Side-chain swaps in a nanobody against a phage protein

The target is a phage protein from a bacterial source, possibly a single domain of it: MSENQLTNNAIIYALLSLNSEIILQKEYLESDDVPEEDIDNEQDILDDLEQAFMEFVDVYKSRCKADKSLPDLDELLNSQL

The starting binder is a nanobody (VHH) of 120 residues: DVQLVESGGGLVQAGGSLRLSCAASGFTSKNSASYWGRQAPGKGREWVSDIFGGGTRTYYASSVKGRFTISRDNAKNTLYLQMNNLKPEDTALYYCVKRIADDRESRFVWGQGTQVTVSS

Computed backbone of the complex, before any changes:
């Protein structure tokens, strides 16, 4: 078995970091600062971040089933950043 | 604020098709991703599919890839899930989901769900 055994903390920090980056990228895309020719590329970046985030969400939910002491996702995302 | 209402669920024979709709009201960022999730009896919620803010990129859970298609109509602020070749294991309460993520708040908003039941 060669699957990576990420710790719960590694998953949590990945989620928090991706969430912060998504917020910043959304703010940029909603601003007037993005050149028209860059909009598609900046949207692709946001899409990549959202996809990575959701992959970690799936892993984290599985960890919460195994360890009831872990905060649920909404608690995690809204309690500290 | 944001409200999500699903419709289009029902009882269908295995191999059949259904199209789910999710009407959103309230303010949402047009650049936010939208999602379908589901919860089968006695199981936790699972992610099914998403569509990103640009509308051209989609992602599917492996269990539904090739059978389900997510789409949206931005003019109607409506999200769709076309479900083909349905299987009994697709039986679940289906939710649309939007992610609120702005400078001070990050959370998921879930609809009440629409029931899909696939009989063999």

The site is almost entirely helical. It includes a hydrophobic set of target residues, among them Phe53, Met54, Val57, Leu73 and Leu77, and an acidic stretch with Asp44, Asp47, Asp48 and Glu50. The target's Asn19, Gln43, Gln51 and Asn78 offer amide groups for hydrogen bonding. Residues are numbered sequentially along each chain, with no antibody numbering scheme.

All structures and outcomes here come from computation, and none has been measured in an experiment. Each variant is made from the best design so far, called the template, and compared with it. Swapped residues always belong to the binder. The first template is the starting nanobody, which has no reliable predicted position on the target, so its contacts cannot be assigned.

The first variant has leucine in place of Tyr59, a CDR2 residue with no established partner on the target. When this swap goes into the binder, predicted affinity falls. The variant has no dependable pose either. Leucine gives up both an aromatic ring and a hydroxyl group, but there are no contacts to show which loss matters.

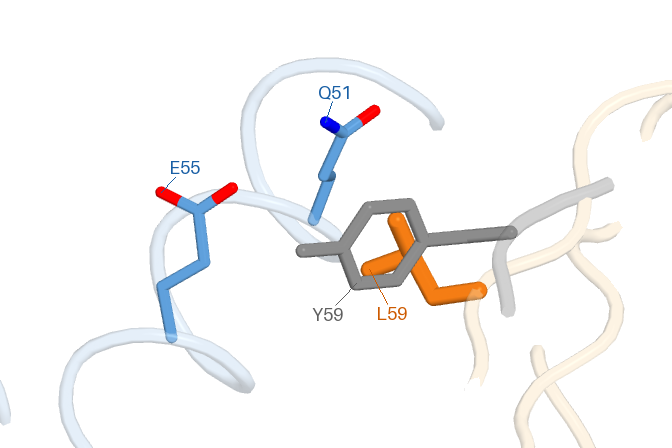
Leucine (orange) in place of the binder's Tyr59 (gray), with the target's Gln51 and Glu55 in blue. These views use one predicted model apiece and draw its polar contacts as dashes; the text goes by what most predictions agree on, which may be fewer bonds.

Two CDR3 swaps come together, aspartate in place of Arg99 and asparagine in place of Ser106, at positions whose contacts in the template are unknown. As modeled, the pair appears to impair binding. The binder's placement remains uncertain. Reversing the charge at position 99 is the more drastic change and could be unwelcome on an acidic target, but its effect cannot be separated from that of the other swap.

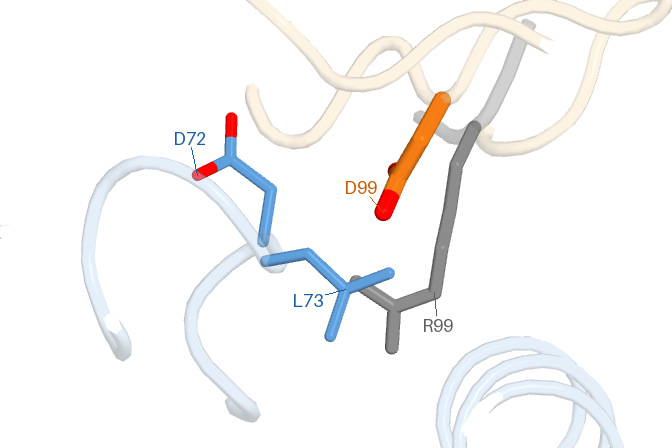
Aspartate in place of Arg99, with the template laid onto the variant's pose and the target's Asp72 and Leu73 drawn.

In CDR2, lysine goes in place of Phe52, whose ring has no assigned contacts. If tested, this variant should come out behind the template. It does not settle into a trustworthy pose. A flexible, charged side chain may be a poor substitute for a flat ring here, though that is an inference from chemistry alone.

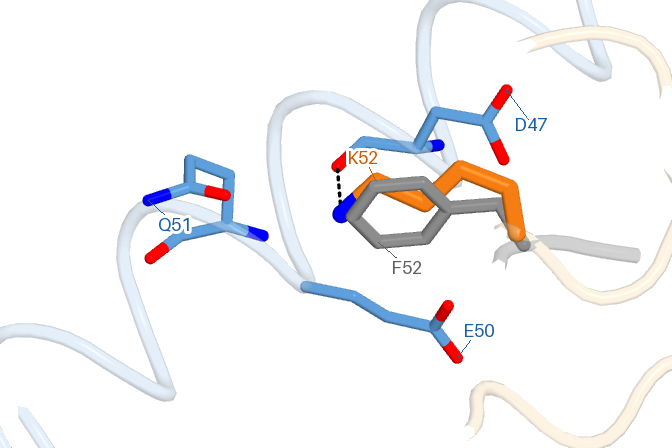
Lysine in place of Phe52, shown with Asp47, Glu50 and Gln51 of the target.

Another variant carries glycine in place of Arg99, again without a clear picture of what the arginine touches. With glycine in the binder, computed affinity for the target drops. No reliable interface emerges. Glycine removes the whole side chain and loosens the backbone at the base of CDR3, and either change could contribute.

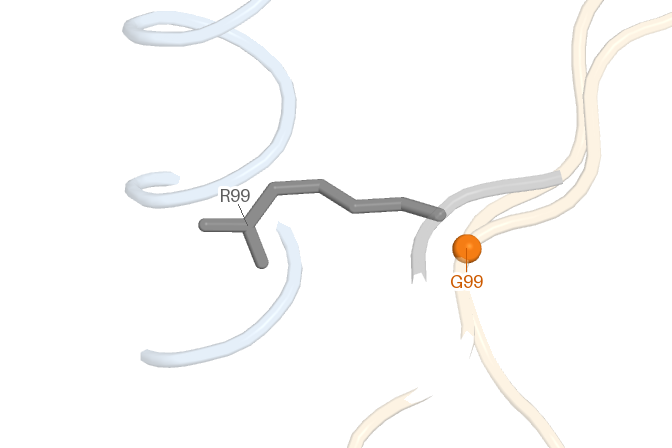
Glycine in place of Arg99, with the template laid onto the variant's pose and no target residue near enough to draw.

Glutamate goes in place of both Ser106 and Phe108, two CDR3 residues with undetermined partners. The modeled double swap appears to weaken binding, and the pose stays unresolved. Two more negative charges may be repelled by an already acidic target, although the loss of the phenylalanine ring is just as plausible a cause.

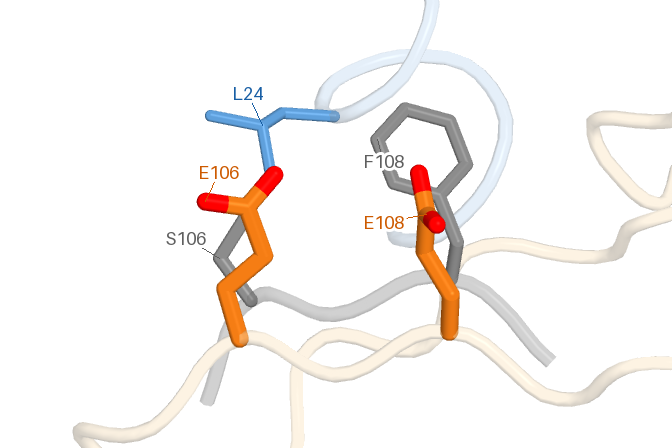
Glutamates in place of Ser106 and Phe108, with the template superposed on the variant's pose and the target's Leu24 shown.

Alanine in place of Arg99 cuts that side chain, with its unassigned contacts, back to a methyl group. In a test, this variant is expected to trail the template. It cannot be placed on the target with confidence. Since alanine does not free the backbone as glycine does, the result suggests that the arginine side chain itself is useful.

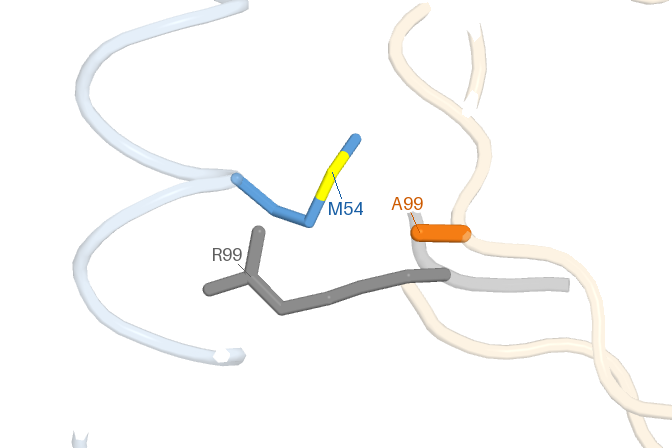
Alanine in place of Arg99, with the template laid onto the variant's pose and the target's Met54 drawn.

The next variant combines glutamine in place of Ser32 in CDR1 with leucine in place of Arg57 in CDR2. Neither original residue has known contacts in the template. When both swaps are made, predicted affinity declines. The binding position is still doubtful. Losing a positive charge could reduce attraction to the target's acidic residues, but neither swap is tried alone.

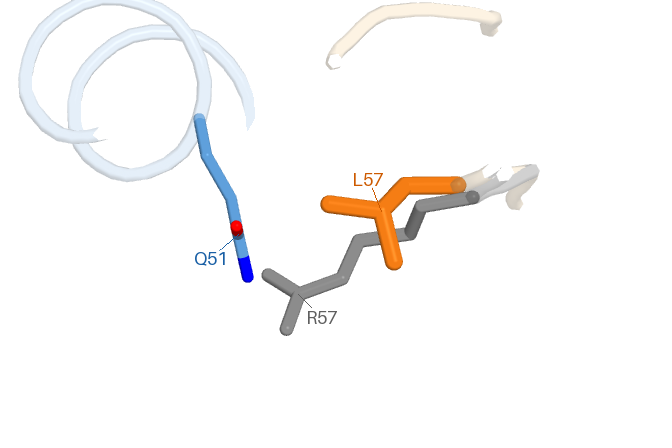
Leucine in place of Arg57, with the template overlaid on the variant's pose and the target's Gln51 shown.

Threonine in place of Ala33 is paired with glycine in place of Phe108, changing CDR1 and CDR3 at positions with no defined partners. In the model, this combination appears to hinder binding. There is no credible pose to explain why. One swap adds a branched side chain and the other removes a large hydrophobic one, so crowding and lost packing are both possible.

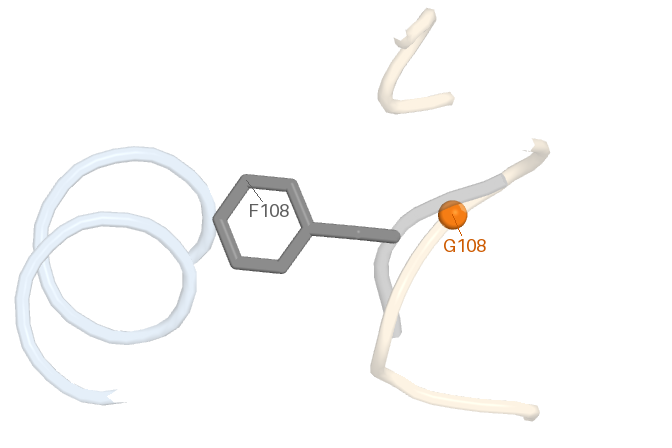
Glycine in place of Phe108, with the template laid onto the variant's pose and no target residue within drawing distance.

Histidine goes in place of Gly53, a CDR2 residue whose position against the target is uncertain. Put to the test, this variant should rank below the template. Its own contacts are equally uncertain. Glycine allows tight turns and close approach of the backbone, and a bulky ring might interfere with either.

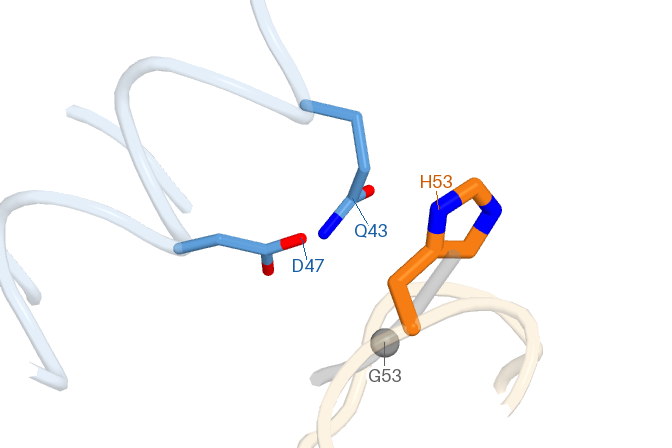
Histidine in place of Gly53, shown with the target's Gln43 and Asp47.

In CDR3, glycine in place of Ser106 comes with tyrosine in place of Phe108, with no firm contacts for either old residue. Putting these into the binder lowers its predicted affinity. The variant has no secure placement, so contacts do not explain the result. The loop gains flexibility at one position and a polar hydroxyl at the other, and the cost could lie with either.

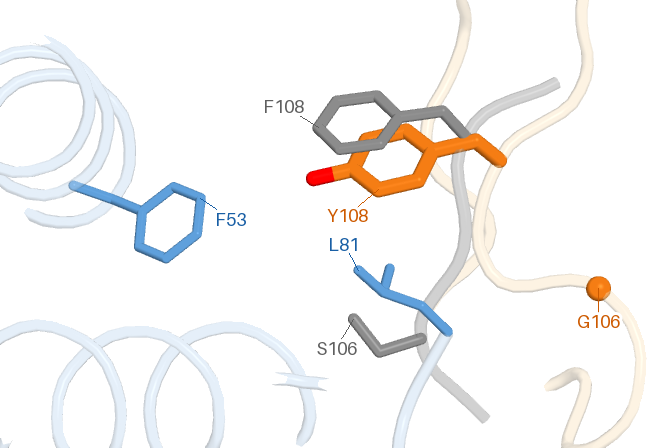
Tyrosine in place of Phe108 and glycine in place of Ser106, with the template laid onto the variant's pose and the target's Phe53 and Leu81 drawn.

Asparagine in place of Arg99 puts a short, neutral amide at a position whose partners are unresolved. This swap, as modeled, appears to reduce binding, and it yields no reliable pose. Glycine, alanine and asparagine each fall short as single swaps, which suggests that polarity alone is not enough and that the length or charge of arginine matters.

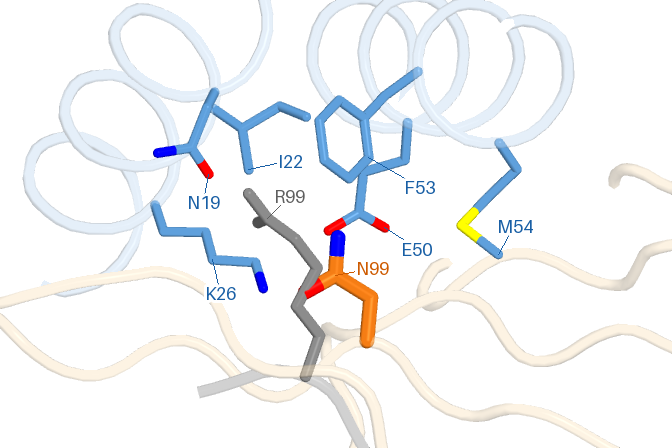
Asparagine in place of Arg99, shown with the target's Asn19, Ile22, Lys26, Glu50, Phe53 and Met54.

Serine in place of Glu105 and arginine in place of Phe108 alter two CDR3 residues that lack assigned contacts. If the pair is tested, it should finish behind the template. The pose remains undetermined. Both swaps make the binder more positive, so a net charge that better complements the target does not seem sufficient, at least when it comes at the expense of these residues.

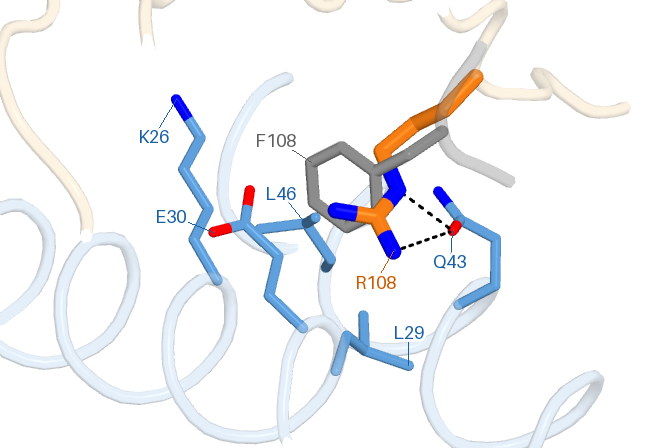
Arginine in place of Phe108, with the template superposed on the variant's pose and the target's Lys26, Leu29, Glu30, Gln43 and Leu46 shown.

Phenylalanine goes in place of Ser32 and isoleucine in place of Phe108, neither of which has a known partner in the template. With both in the binder, computed affinity goes down. No trustworthy interface is available to interpret. Isoleucine keeps position 108 hydrophobic while changing its shape, but the added bulk at position 32 could equally be responsible.

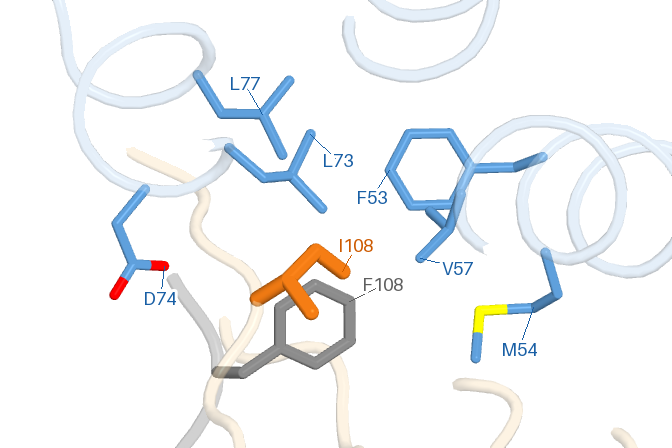
Isoleucine in place of Phe108, shown with the target's Phe53, Met54, Val57, Leu73, Asp74 and Leu77.

Tyrosine in place of Phe52 in CDR2 is combined with threonine in place of Asp102 in CDR3, again at positions without established contacts. The modeled pair appears to enhance binding greatly, and the binder now takes a well-defined pose. Its Tyr52 rests against the target's Asp47, Glu50 and Gln51, while its Thr102 only grazes the target's Ile23 and Leu81.

Tyrosine keeps the ring that lysine lacks at position 52 and adds a hydroxyl, which may suit this polar stretch of helix better than phenylalanine does. Threonine makes little contact, but it removes a negative charge and so may ease repulsion from the target. Neither swap is isolated, so the credit belongs to the pair. Both are carried forward, and this variant becomes the template.

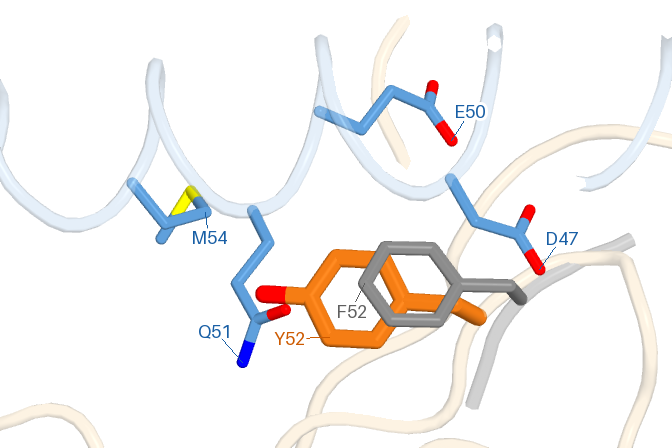
Tyrosine in place of Phe52, shown with the target's Asp47, Glu50, Gln51 and Met54.

In CDR1, tyrosine goes in place of Asn31, which lies against the target's Gln43 and hydrogen bonds to it through the binder's backbone. If tested, this variant should come out ahead of the template. Tyr31 keeps both interactions with Gln43, adds packing against the target's Leu29 and Glu30, and forms a hydrogen bond to the backbone of Leu29. Elsewhere, the binder's Trp47 loses contact with the target's Val57. The longer side chain probably reaches surface that asparagine cannot, and this seems to outweigh the lost contact. Tyr31 joins Tyr52 and Thr102 in the template.

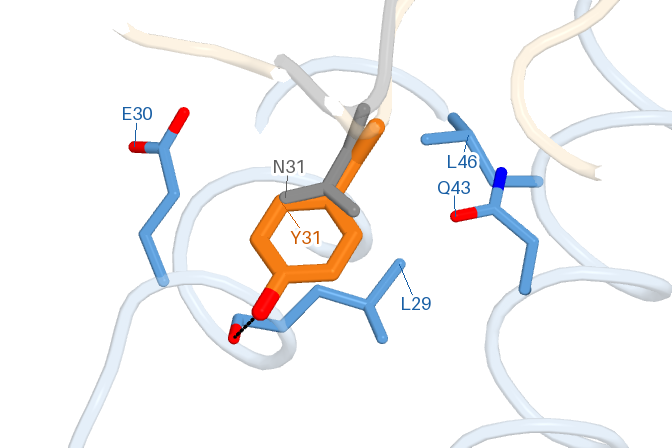
Tyrosine in place of Asn31, shown with the target's Leu29, Glu30, Gln43 and Leu46.

Leucine in place of Ala101 comes with tyrosine in place of Phe108, both in CDR3. In the template, Ala101 makes only glancing contact with the target's Asn19, Ile22, Ile23 and Lys26, and Phe108 sits against the target's Phe53, Met54 and Leu73. When these swaps go into the binder, predicted affinity falls sharply. The defined pose is lost, so there are no new contacts to describe. Leucine may be too large for the space around Ala101, or the tyrosine hydroxyl may be poorly tolerated among hydrophobic side chains. Both variants containing Tyr108 fare worse than their templates, but each has a second swap, so the cause stays open. The template is unchanged.

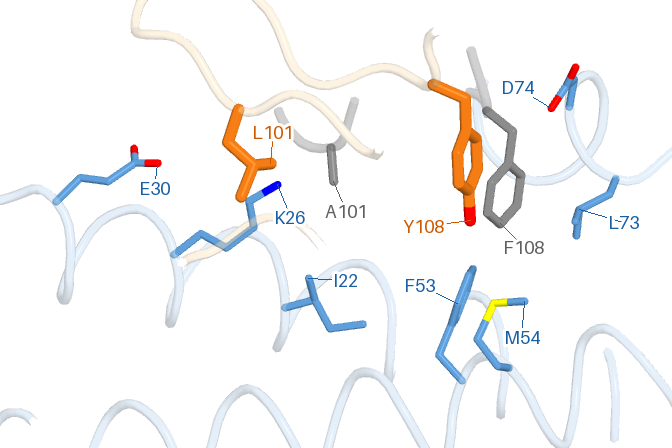
Tyrosine in place of Phe108 and leucine in place of Ala101, with the variant laid onto the template's pose and the target's Ile22, Lys26, Glu30, Phe53, Met54, Leu73 and Asp74 drawn.

Histidine goes in place of Ser106, which hydrogen bonds to the target's Asn19 through its side chain and to the target's Asn78 through its backbone. As modeled, this swap appears to impair binding. His106 keeps the backbone bond and leans against the target's Leu77, but the bond to Asn19 is gone. The new packing probably does not make up for a small, well-placed hydroxyl, and the template keeps its serine.

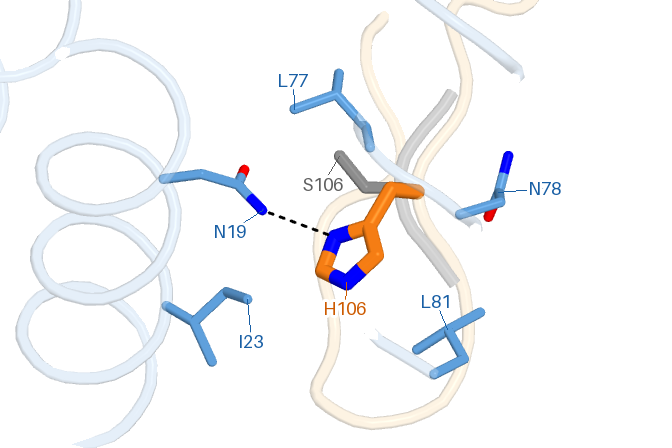
Histidine in place of Ser106, shown with the target's Asn19, Ile23, Leu77, Asn78 and Leu81.

The best design of the series has tyrosine in place of Asn31, tyrosine in place of Phe52 and threonine in place of Asp102. It is predicted to bind far better than the starting nanobody, and its interface is modeled with confidence.

Its sequence is: DVQLVESGGGLVQAGGSLRLSCAASGFTSKYSASYWGRQAPGKGREWVSDIYGGGTRTYYASSVKGRFTISRDNAKNTLYLQMNNLKPEDTALYYCVKRIATDRESRFVWGQGTQVTVSS

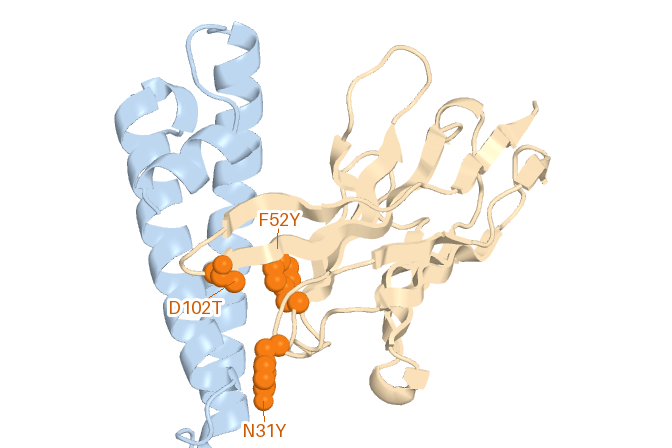
The whole final complex, with the target in pale blue, the binder in pale orange and the side chains that differ from the start as orange spheres.

The predictions favor a binder that meets the polar part of this site with tyrosines. At position 31, the ring and hydroxyl reach the target's Leu29, Glu30 and Gln43, the only gain traced to a single swap. At position 52, tyrosine covers the target's Asp47, Glu50 and Gln51, and is favored together with a neutral threonine at 102. In the final model, the binder's Arg57 forms salt bridges with the target's Asp44 and Asp48 and a hydrogen bond to Gln51, which argues for a long, positive side chain there. Small residues seem to let the binder's backbone come close, with Gly53 and Gly54 bonding to the target's Asp47 and Ala33 to its Glu50.

On the hydrophobic part, the predictions favor aromatic side chains. The binder's Phe108 lies against the target's Phe53, Met54 and Leu73, and the binder's Tyr35 and Trp47 also contact Met54. In CDR3, arginine is favored at 99, where it both touches the target's Phe53 and hydrogen bonds to its Asn19, and serine is favored at 106, where it bonds to the same asparagine.

The single swaps predicted to weaken binding are shorter side chains at 99, lysine at 52, histidine at 53 or 106, and leucine at 59. Replacing Phe108, removing the charge of Arg57 and enlarging Ala101 also look best avoided, with less certainty, because each is modeled only alongside another swap.